Designing an antibody Fv against Thermoplasma volcanium Alba

An asparagine near the end of a helix is the landmark of this site on Alba, a DNA/RNA-binding protein from Thermoplasma volcanium. Both chains of the starting Fv hydrogen-bond to it, while CDR-H2 covers a hydrophobic patch farther back along the helix.

Target sequence: MAEENIIFVGKKPTMNYVLAVVTQFNNNANKIIIKARGKTISKAVDVAEITRHKFIPDAKYEEIRLDTETLQGERGSSNVSSIEITLSR

Starting Fv: VH: EVQLVQSGAEVKKPGSSVKVSCKASGGSFSLSYVSWVRQAPGQGLEWMGGIYIFFEIINYAQKFQGRVTITADESTSTAYMELSSLRSEDTAVYYCARGHILTFGFGFESWGQGTLVTVSS VL: NFMLTQPHSVSESPGKTVTISCTRSSGSIGSYGVYWYQQRPGSAPTTVIYRNTNRPSGVPDRFSGSIDSSSNSASLTISGLKTEDEADYYCQSFDGNSPIVVFGGGTKLTVL

Predicted structure:
């Protein structure tokens, strides 16, 4: 996947990420990857669903990947859930 | 066809503010990206900032951050640009410009007629 | 954080073809779309090309846009040049990560 087609969902409002996804499709992207970890996973699903239902009705889920990421640091390790949602048209 | 009609020319003193309006007709106002672009006498086009109407998301050019405020009123299909702390180098024609966010990208499909703002002592 | 560079002026005779270049200083010209605007003296700009190569409704097909990735540039080509084509022409693109809009410096086209 090209890195310019990835939207990492963070603490901004949901509609900011929806706009980012919509503008990527408008710029000729065929495929967008929405990534999130932890608490923002539900927001990533909202982003995908709002995009599909309200703005890009011909977008389809190509792949949804769920995983666990282990973060290592000097303060110790931690596990966090992650999601990658691939939308294509 | 979307048409953009701007408020009339203004003469302002240094240190004051100006607020220019841009009324849209035809097409969808809510699915618009509306930008403000200025042109000083004999100079080129300079982007100041823009607003995604439905999303209420505003971007400003760094040069104007802190002096420009862009707003919109969906009920009247009108966008506004206010520039504060005016100086003589702010003398320019101010344009609003609009594109449909789903079909035109970040470019401009329609332009207003322009509003001359003259800043003189 | 990039510049679009255009020639200051170009001239050509009626009936001939002219090409106006637009070179991007950093980042790929083709990634973000290039737009072209015509501005006649005393008038607001009008759009002649959007998203690299597309013409809005009502723009004659003698106006065409193109991208050259090897020179990191876009071009506006006007064939069958008419005296009414005498105007300033601006290219425009943007920074993809936080869409910042940037215009080229403009090109004065004179039709002799």

Every structure and binding outcome here is computed, not measured. Antibody residues carry H: for the heavy chain or L: for the light chain, and are numbered sequentially along each chain. Residues without a prefix belong to Alba, so F55 and H:F55 are on opposite sides of the interface. Each step mutates the current lead and is compared with it.

Step 1. H:G105->Q and H:F106->S change neighbors in CDR-H3. The glycine has no persistent contact, and the phenylalanine rests against T23. Under these mutations, predicted affinity goes down, so the starting Fv remains the lead. No reliable binding pose emerges. Glutamine may crowd the loop, or serine may be a poor substitute for a nonpolar contact, but this step cannot separate the two.

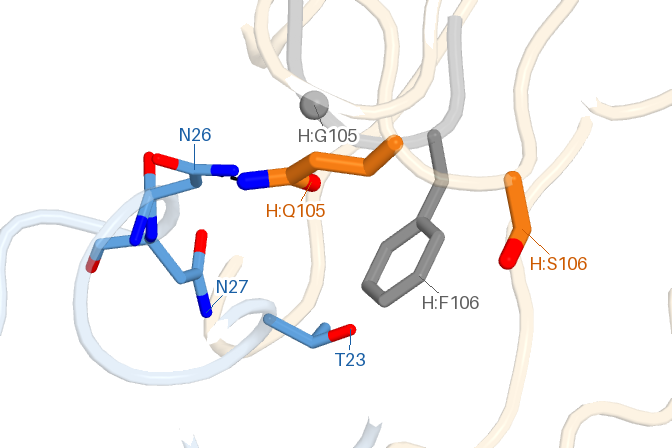
H:G105->Q and H:F106->S near T23, N26 and N27, with old side chains in gray, new ones in orange and target residues in blue. Throughout, dashed lines are the polar contacts of just the one model drawn; a bond that most other predictions lack is treated as absent in the text.

Step 2. L:G33->N in CDR-L1 comes with L:N97->S and L:S98->P in CDR-L3. None of the old residues touches Alba consistently. There is reason to expect that the trio makes binding stronger, and it becomes the current lead. L:N33 hydrogen-bonds to the N26 backbone and to N28, L:S97 grazes A20, and L:P98 makes no lasting contact. An amide suits the polar end of the helix, which is a plausible explanation, although proline could also help by stiffening CDR-L3.

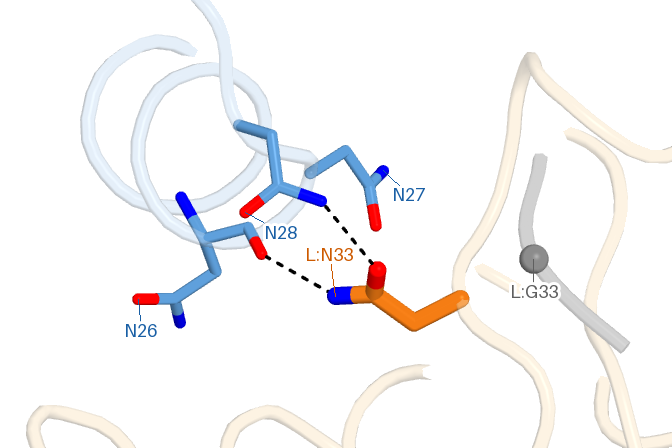
L:G33->N beside target N26, N27 and N28.

Step 3. H:Y52->F removes a hydroxyl from the CDR-H2 ring lying on L19, and H:F106->V shrinks the side chain against T23. The predicted effect is that binding gets much stronger, and both mutations are carried forward. H:F52 keeps L19, while H:V106 only brushes T23. New hydrogen bonds run from the backbones of H:L102 and H:G105 to N26, and from that of L:S31 to N27. Less bulk and a less polar ring may let the Fv settle closer, though neither mutation can be credited alone.

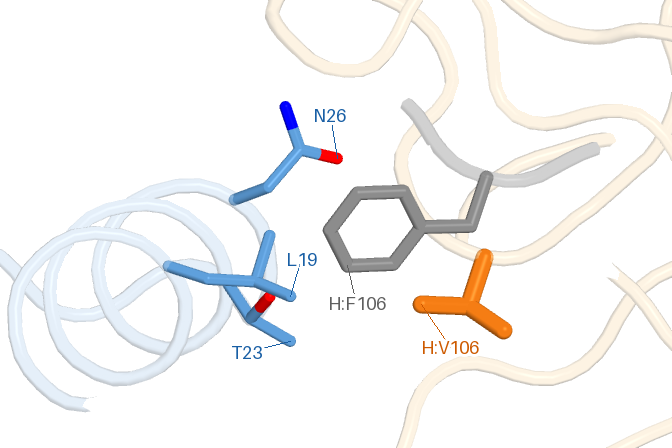
H:F106->V with target L19, T23 and N26.

Step 4. L:S97->K lengthens a CDR-L3 residue that only skims K12 and A20. The variant is predicted to be slightly affinity-enhancing and takes over as the current lead. The lysine hydrogen-bonds to the E4 backbone and lies against I7 and A20. Meanwhile, T23 gains contact with H:F52 and loses it with L:F94. Reach probably helps, since lysine can lay its methylenes across nonpolar residues and still offer its amine to a carbonyl.

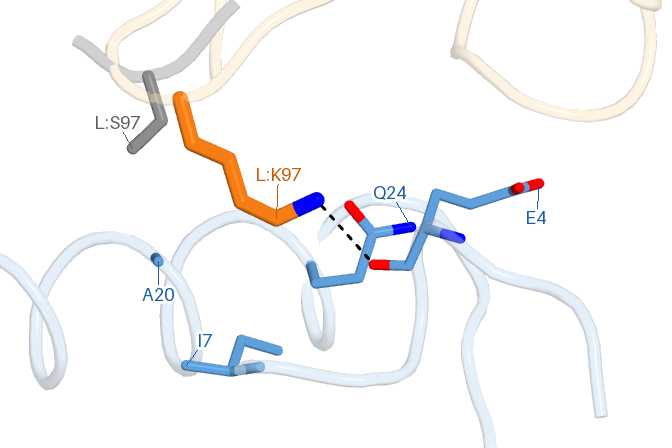
L:S97->K among target E4, I7, A20 and Q24.

Step 5. H:F55->M replaces the CDR-H2 ring nestled among M15, V18, L19 and F55. Alongside it, L:R51->Q replaces the CDR-L2 arginine that hydrogen-bonds to N26 and N28. Engagement with Alba likely fades sharply, and the lead is unchanged. The complex cannot be modelled with confidence. Losing both a broad hydrophobic face and a long hydrogen-bond donor could loosen two parts of the interface at once.

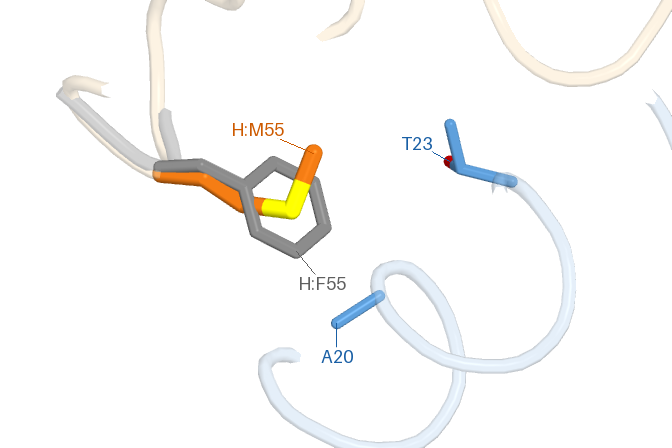
H:F55->M near target A20 and T23, with the old binder laid onto the new pose.

Step 6. H:I57->L moves the branch point of a CDR-H2 side chain that sits against N16 and L19. Introducing it is expected to lower binding, so isoleucine stays. Leucine touches the same residues, but H:F52 gives up T23 to L:F94, and L:K97 leaves I7. Since hydrophobicity hardly changes, the likelier cause is a difference in shape that nudges the Fv.

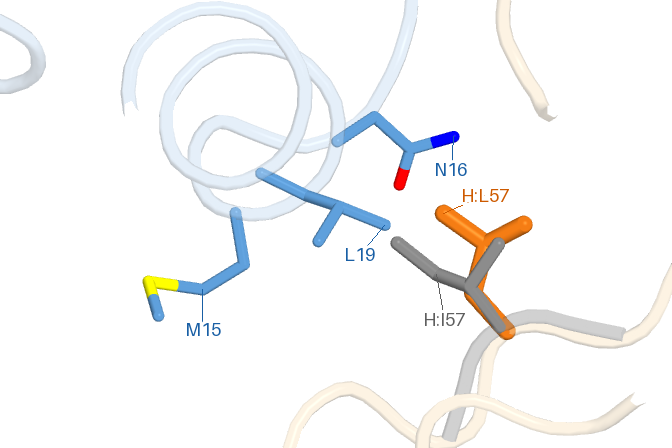
H:I57->L beside target M15, N16 and L19.

Step 7. H:I57->V shortens that same contact with N16 and L19, while L:Y32->N replaces a CDR-L1 tyrosine in glancing contact with E4, Q24 and N27. Under this pair, computed affinity holds about steady, and the current lead is kept. Valine retains only L19, and L:N32 hydrogen-bonds to N27. H:L102 comes off F55, and L:K97 off I7 and A20. The new polar contact may offset the lost packing.

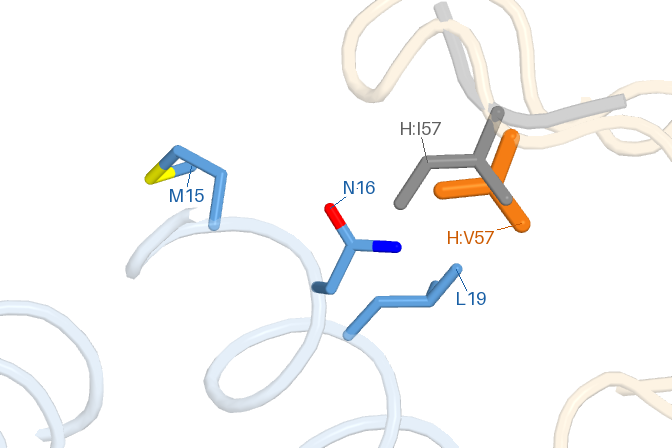
H:I57->V beside target M15, N16 and L19.

Step 8. H:L102->Q alters a CDR-H3 residue whose side chain meets F55 and whose backbone bonds to N26. It is paired with L:F94->N in CDR-L3, where the ring just reaches N27. The pair is predicted to make binding much weaker, and neither mutation is kept. Glutamine trades the old contacts for a hydrogen bond to the F55 backbone, while L:N94 still grazes N27. L:S31 switches its backbone bond from N27 to Q24, H:G105 and L:R51 lose bonds to N26, and L:R51 ends up near the like-charged R89. Making two hydrophobic residues polar appears to shift the whole fit.

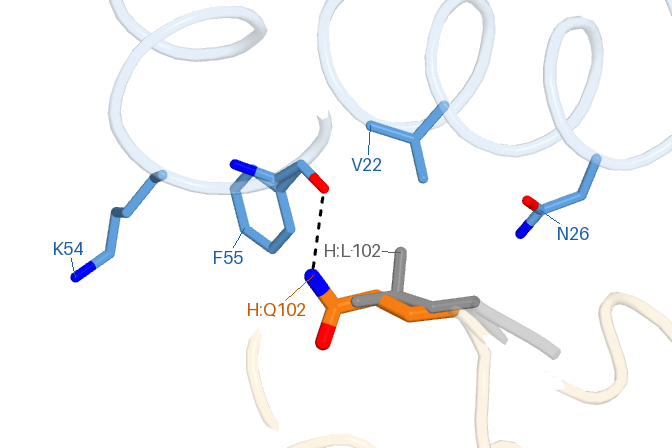
H:L102->Q with target V22, N26, K54 and F55.

Step 9. H:F52->I removes the ring spanning L19 and T23, and H:I101->Q makes a CDR-H3 residue at the edge of N26 polar. The expected effect is that binding gets far weaker, so the current lead stands. With no trustworthy pose, the new contacts are unknown. A branched side chain may fit the helix less well than a flat ring, or glutamine may disturb CDR-H3.

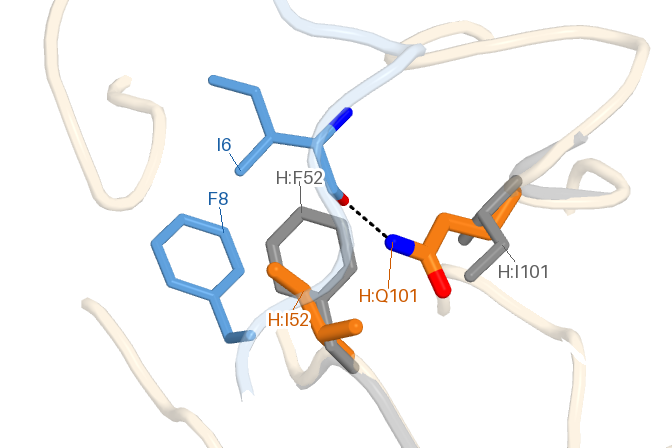
H:F52->I and H:I101->Q with target I6 and F8, the old binder overlaid on the new pose.

Step 10. H:F55->P changes the ring contacting M15, V18, L19 and F55. L:S31->D changes a CDR-L1 serine that touches and hydrogen-bonds to E4, and bonds to N27 through its backbone. The prediction marks this variant as strongly affinity-lowering, and it is dropped. Its placement on Alba is uncertain, but both mutations are suspect. Proline removes the aromatic surface and constrains the loop, while aspartate brings negative charge toward E4.

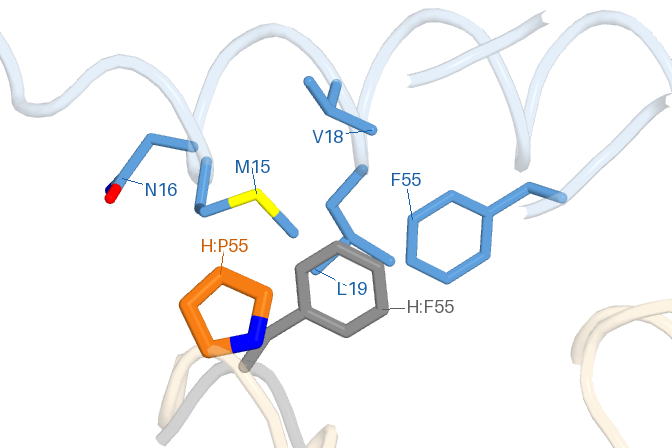
H:F55->P with target M15, N16, V18, L19 and F55.

Step 11. L:S31->K puts a positive charge in place of the serine bonded to E4 and N27. The variant's engagement likely fades, so serine stays. Lysine keeps the backbone bond to N27 and leans on E4 without hydrogen-bonding to it. H:I101 picks up F55, but L:K97 loses its E4 bond, and H:G105 and L:R51 lose bonds to N26. An opposite charge does not guarantee a salt bridge, and a short hydroxyl probably fits this spacing better.

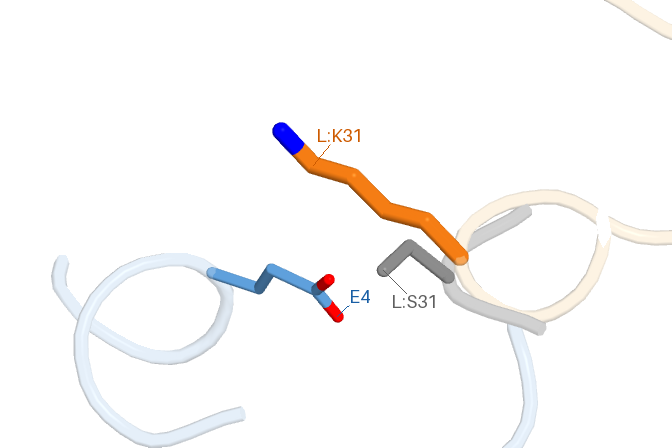
L:S31->K beside target E4.

Step 12. H:I57->T, at the contact with N16 and L19, is combined with L:S31->K, at the contact with E4 and N27. Introducing both is predicted to lower binding greatly, and the lead is unchanged. Threonine holds only L19, L:K31 again makes no hydrogen bond to E4, and L:K97 loses its E4 bond and its A20 contact. The drop exceeds that for lysine alone, which suggests an added cost from threonine, perhaps for placing a hydroxyl beside L19.

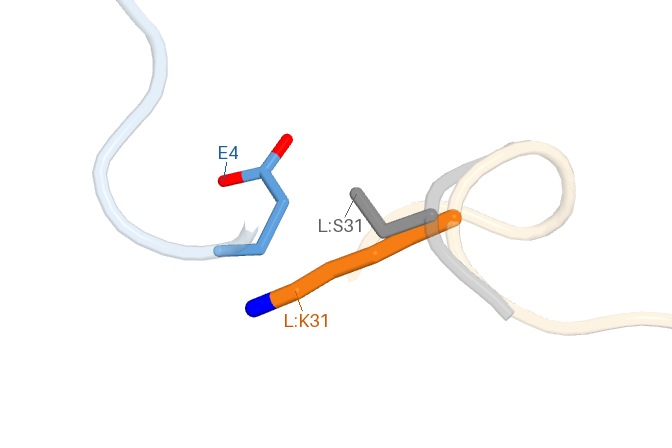
L:S31->K in the double mutant, with target E4.

Step 13. H:L31->M and H:V34->I in CDR-H1 accompany H:I101->V. The leucine rests on F55, H:V34 has no regular contact, and H:I101 lightly touches N26. Under these mutations, modelled affinity is about the same, and they are not adopted. Methionine keeps F55, H:I34 stays out of contact, and H:V101 skims V22 and N26. H:F52 loses T23, L:K97 loses I7, and L:R51 loses a bond to N26. These positions seem to tolerate conservative hydrophobic swaps, at least together.

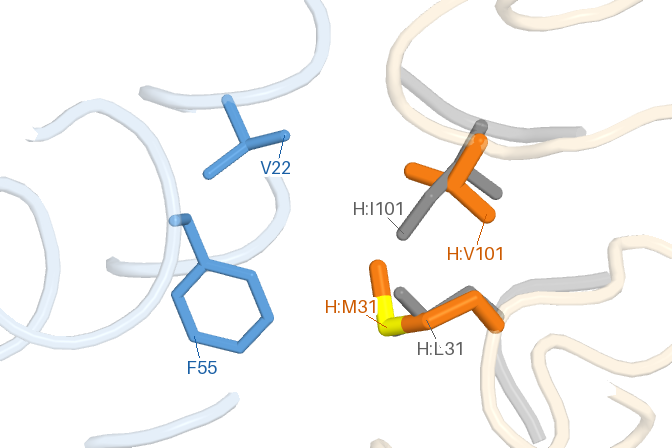
H:I101->V and H:L31->M with target V22 and F55.

Step 14. H:F52->M replaces the ring on L19 and T23, and L:S31->H replaces the serine at E4 and N27. There is reason to expect that this makes binding far weaker, so the current lead is retained. No dependable pose is available to explain it. Methionine may be too flexible to stand in for the ring, and histidine may be too bulky beside E4.

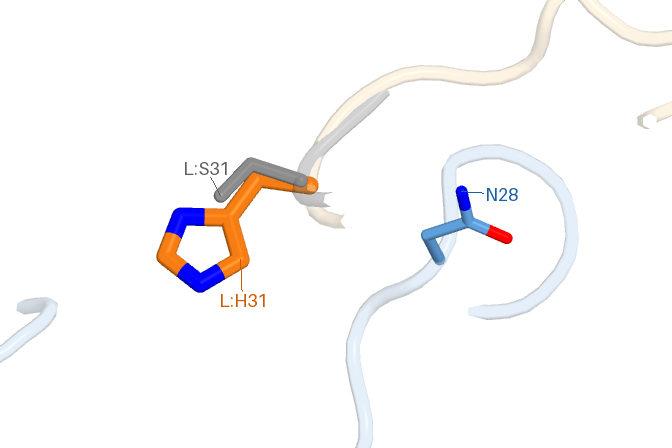
L:S31->H near target N28, with the old binder superimposed on the new pose.

Step 15. H:G105->L adds a side chain where the CDR-H3 backbone hydrogen-bonds to N26. The predicted effect is that binding gets much weaker, and glycine stays. The Fv no longer finds a convincing position on Alba, and here a single mutation is responsible. The loop probably runs too close to the helix to fit leucine, or needs a backbone conformation that favors glycine.

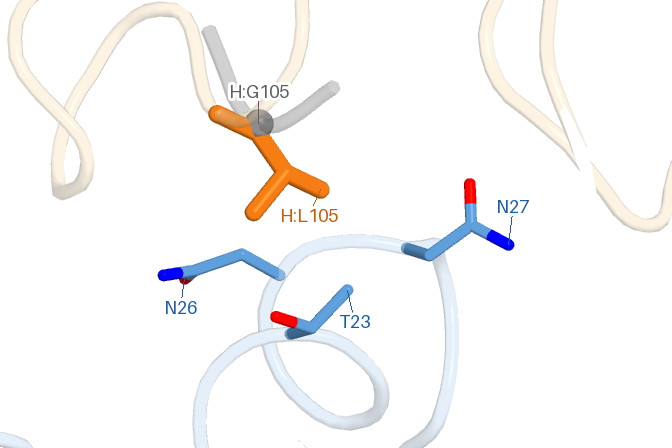
H:G105->L with target T23, N26 and N27.

Step 16. H:G105->L is joined by L:F94->S and L:G96->S in CDR-L3. In the current lead, H:G105 bonds to N26, L:F94 brushes N27, and L:G96 has no stable contact. The variant is computed to be strongly affinity-lowering and is set aside. The pose is again unresolved. Leucine alone is enough for a loss this large, so all we learn about the serines is that they do not rescue it.

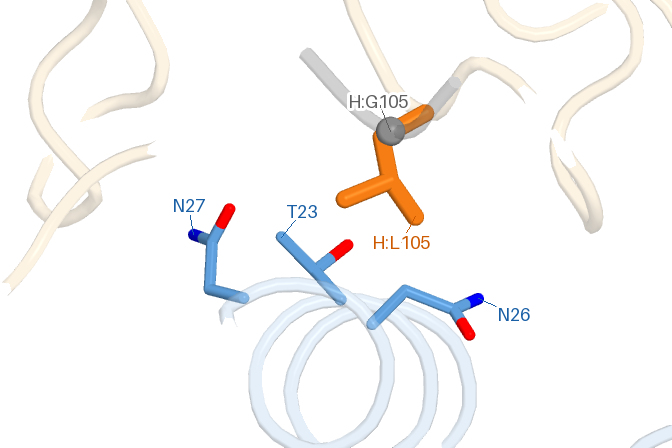
H:G105->L in the triple mutant, with target T23, N26 and N27.

Step 17. H:G105->T places a smaller, more polar side chain than leucine at the glycine bonded to N26. Engagement likely fades a great deal, and the lead keeps its glycine. Threonine presses against T23 and N26, but the backbone bond is gone. H:L102 loses its N26 bond and F55 packing, and H:F52 loses T23, although L:K97 gains packing against E4. Even a modest side chain seems to prop the loop away from its seat.

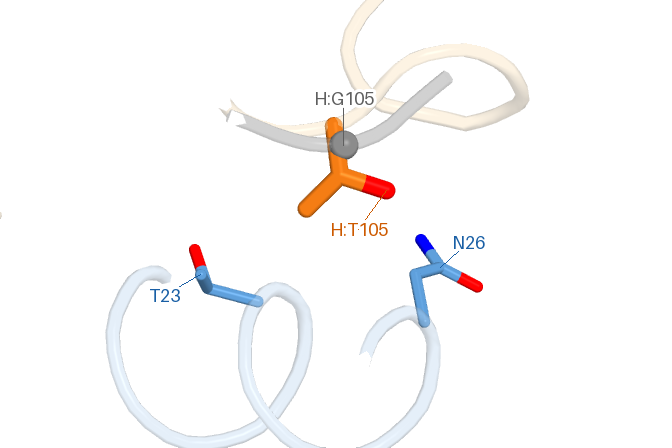
H:G105->T with target T23 and N26.

Step 18. L:N33->S shortens the CDR-L1 residue that lies against N27 and hydrogen-bonds to N27, N28 and the N26 backbone. Introducing it is expected to leave binding roughly intact, and the current lead stays. Serine preserves the bonds to N27 and N28 but misses N26, and H:L102, H:G105 and L:R51 also lose bonds to N26. The contacts do not explain why these losses cost so little.

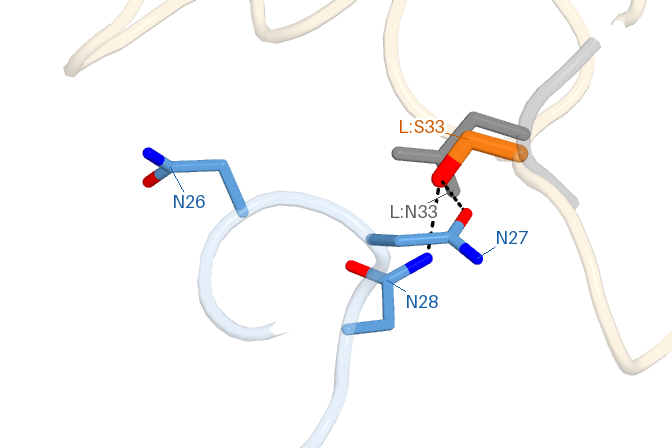
L:N33->S beside target N26, N27 and N28.

The best design overall is the lead from step 4, which combines H:Y52->F, H:F106->V, L:G33->N, L:N97->K and L:S98->P. Its interface is modelled with confidence, and it is predicted to bind far better than the starting Fv.

Final Fv: VH: EVQLVQSGAEVKKPGSSVKVSCKASGGSFSLSYVSWVRQAPGQGLEWMGGIFIFFEIINYAQKFQGRVTITADESTSTAYMELSSLRSEDTAVYYCARGHILTFGVGFESWGQGTLVTVSS VL: NFMLTQPHSVSESPGKTVTISCTRSSGSIGSYNVYWYQQRPGSAPTTVIYRNTNRPSGVPDRFSGSIDSSSNSASLTISGLKTEDEADYYCQSFDGKPPIVVFGGGTKLTVL

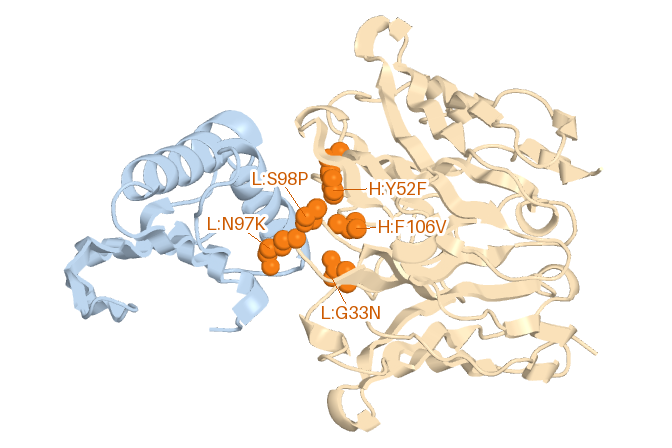
The whole final complex, with Alba in pale blue, the Fv in pale orange and side chains that differ from the start as orange spheres.

So what does Alba want from a binder? Over M15, V18, L19 and F55, the predictions favor a closely fitted hydrophobic surface. That means phenylalanines at H:52 and H:55, isoleucine at H:57, and nonpolar side chains at H:31 and H:102. H:F54 also covers this patch but is never varied. The case for H:52, H:55 and H:102 rests on paired mutations, while the preference for isoleucine over leucine at H:57 is shown directly.

Around N26, N27 and N28, the predictions favor close backbone approach and hydrogen-bonding side chains. Glycine at H:105 is the clearest preference, accompanied in the best design by valine at H:106 and arginine at L:51. Either asparagine or serine serves at L:33. Near E4, serine is favored at L:31, and lysine at L:97 adds a small predicted gain.

The predictions argue against adding a side chain at H:105, removing the CDR-H2 rings, making the hydrophobic contacts polar, or putting bulk or charge at L:31. Judge each mutation across the whole interface, because a new local contact can come with a poorer fit elsewhere.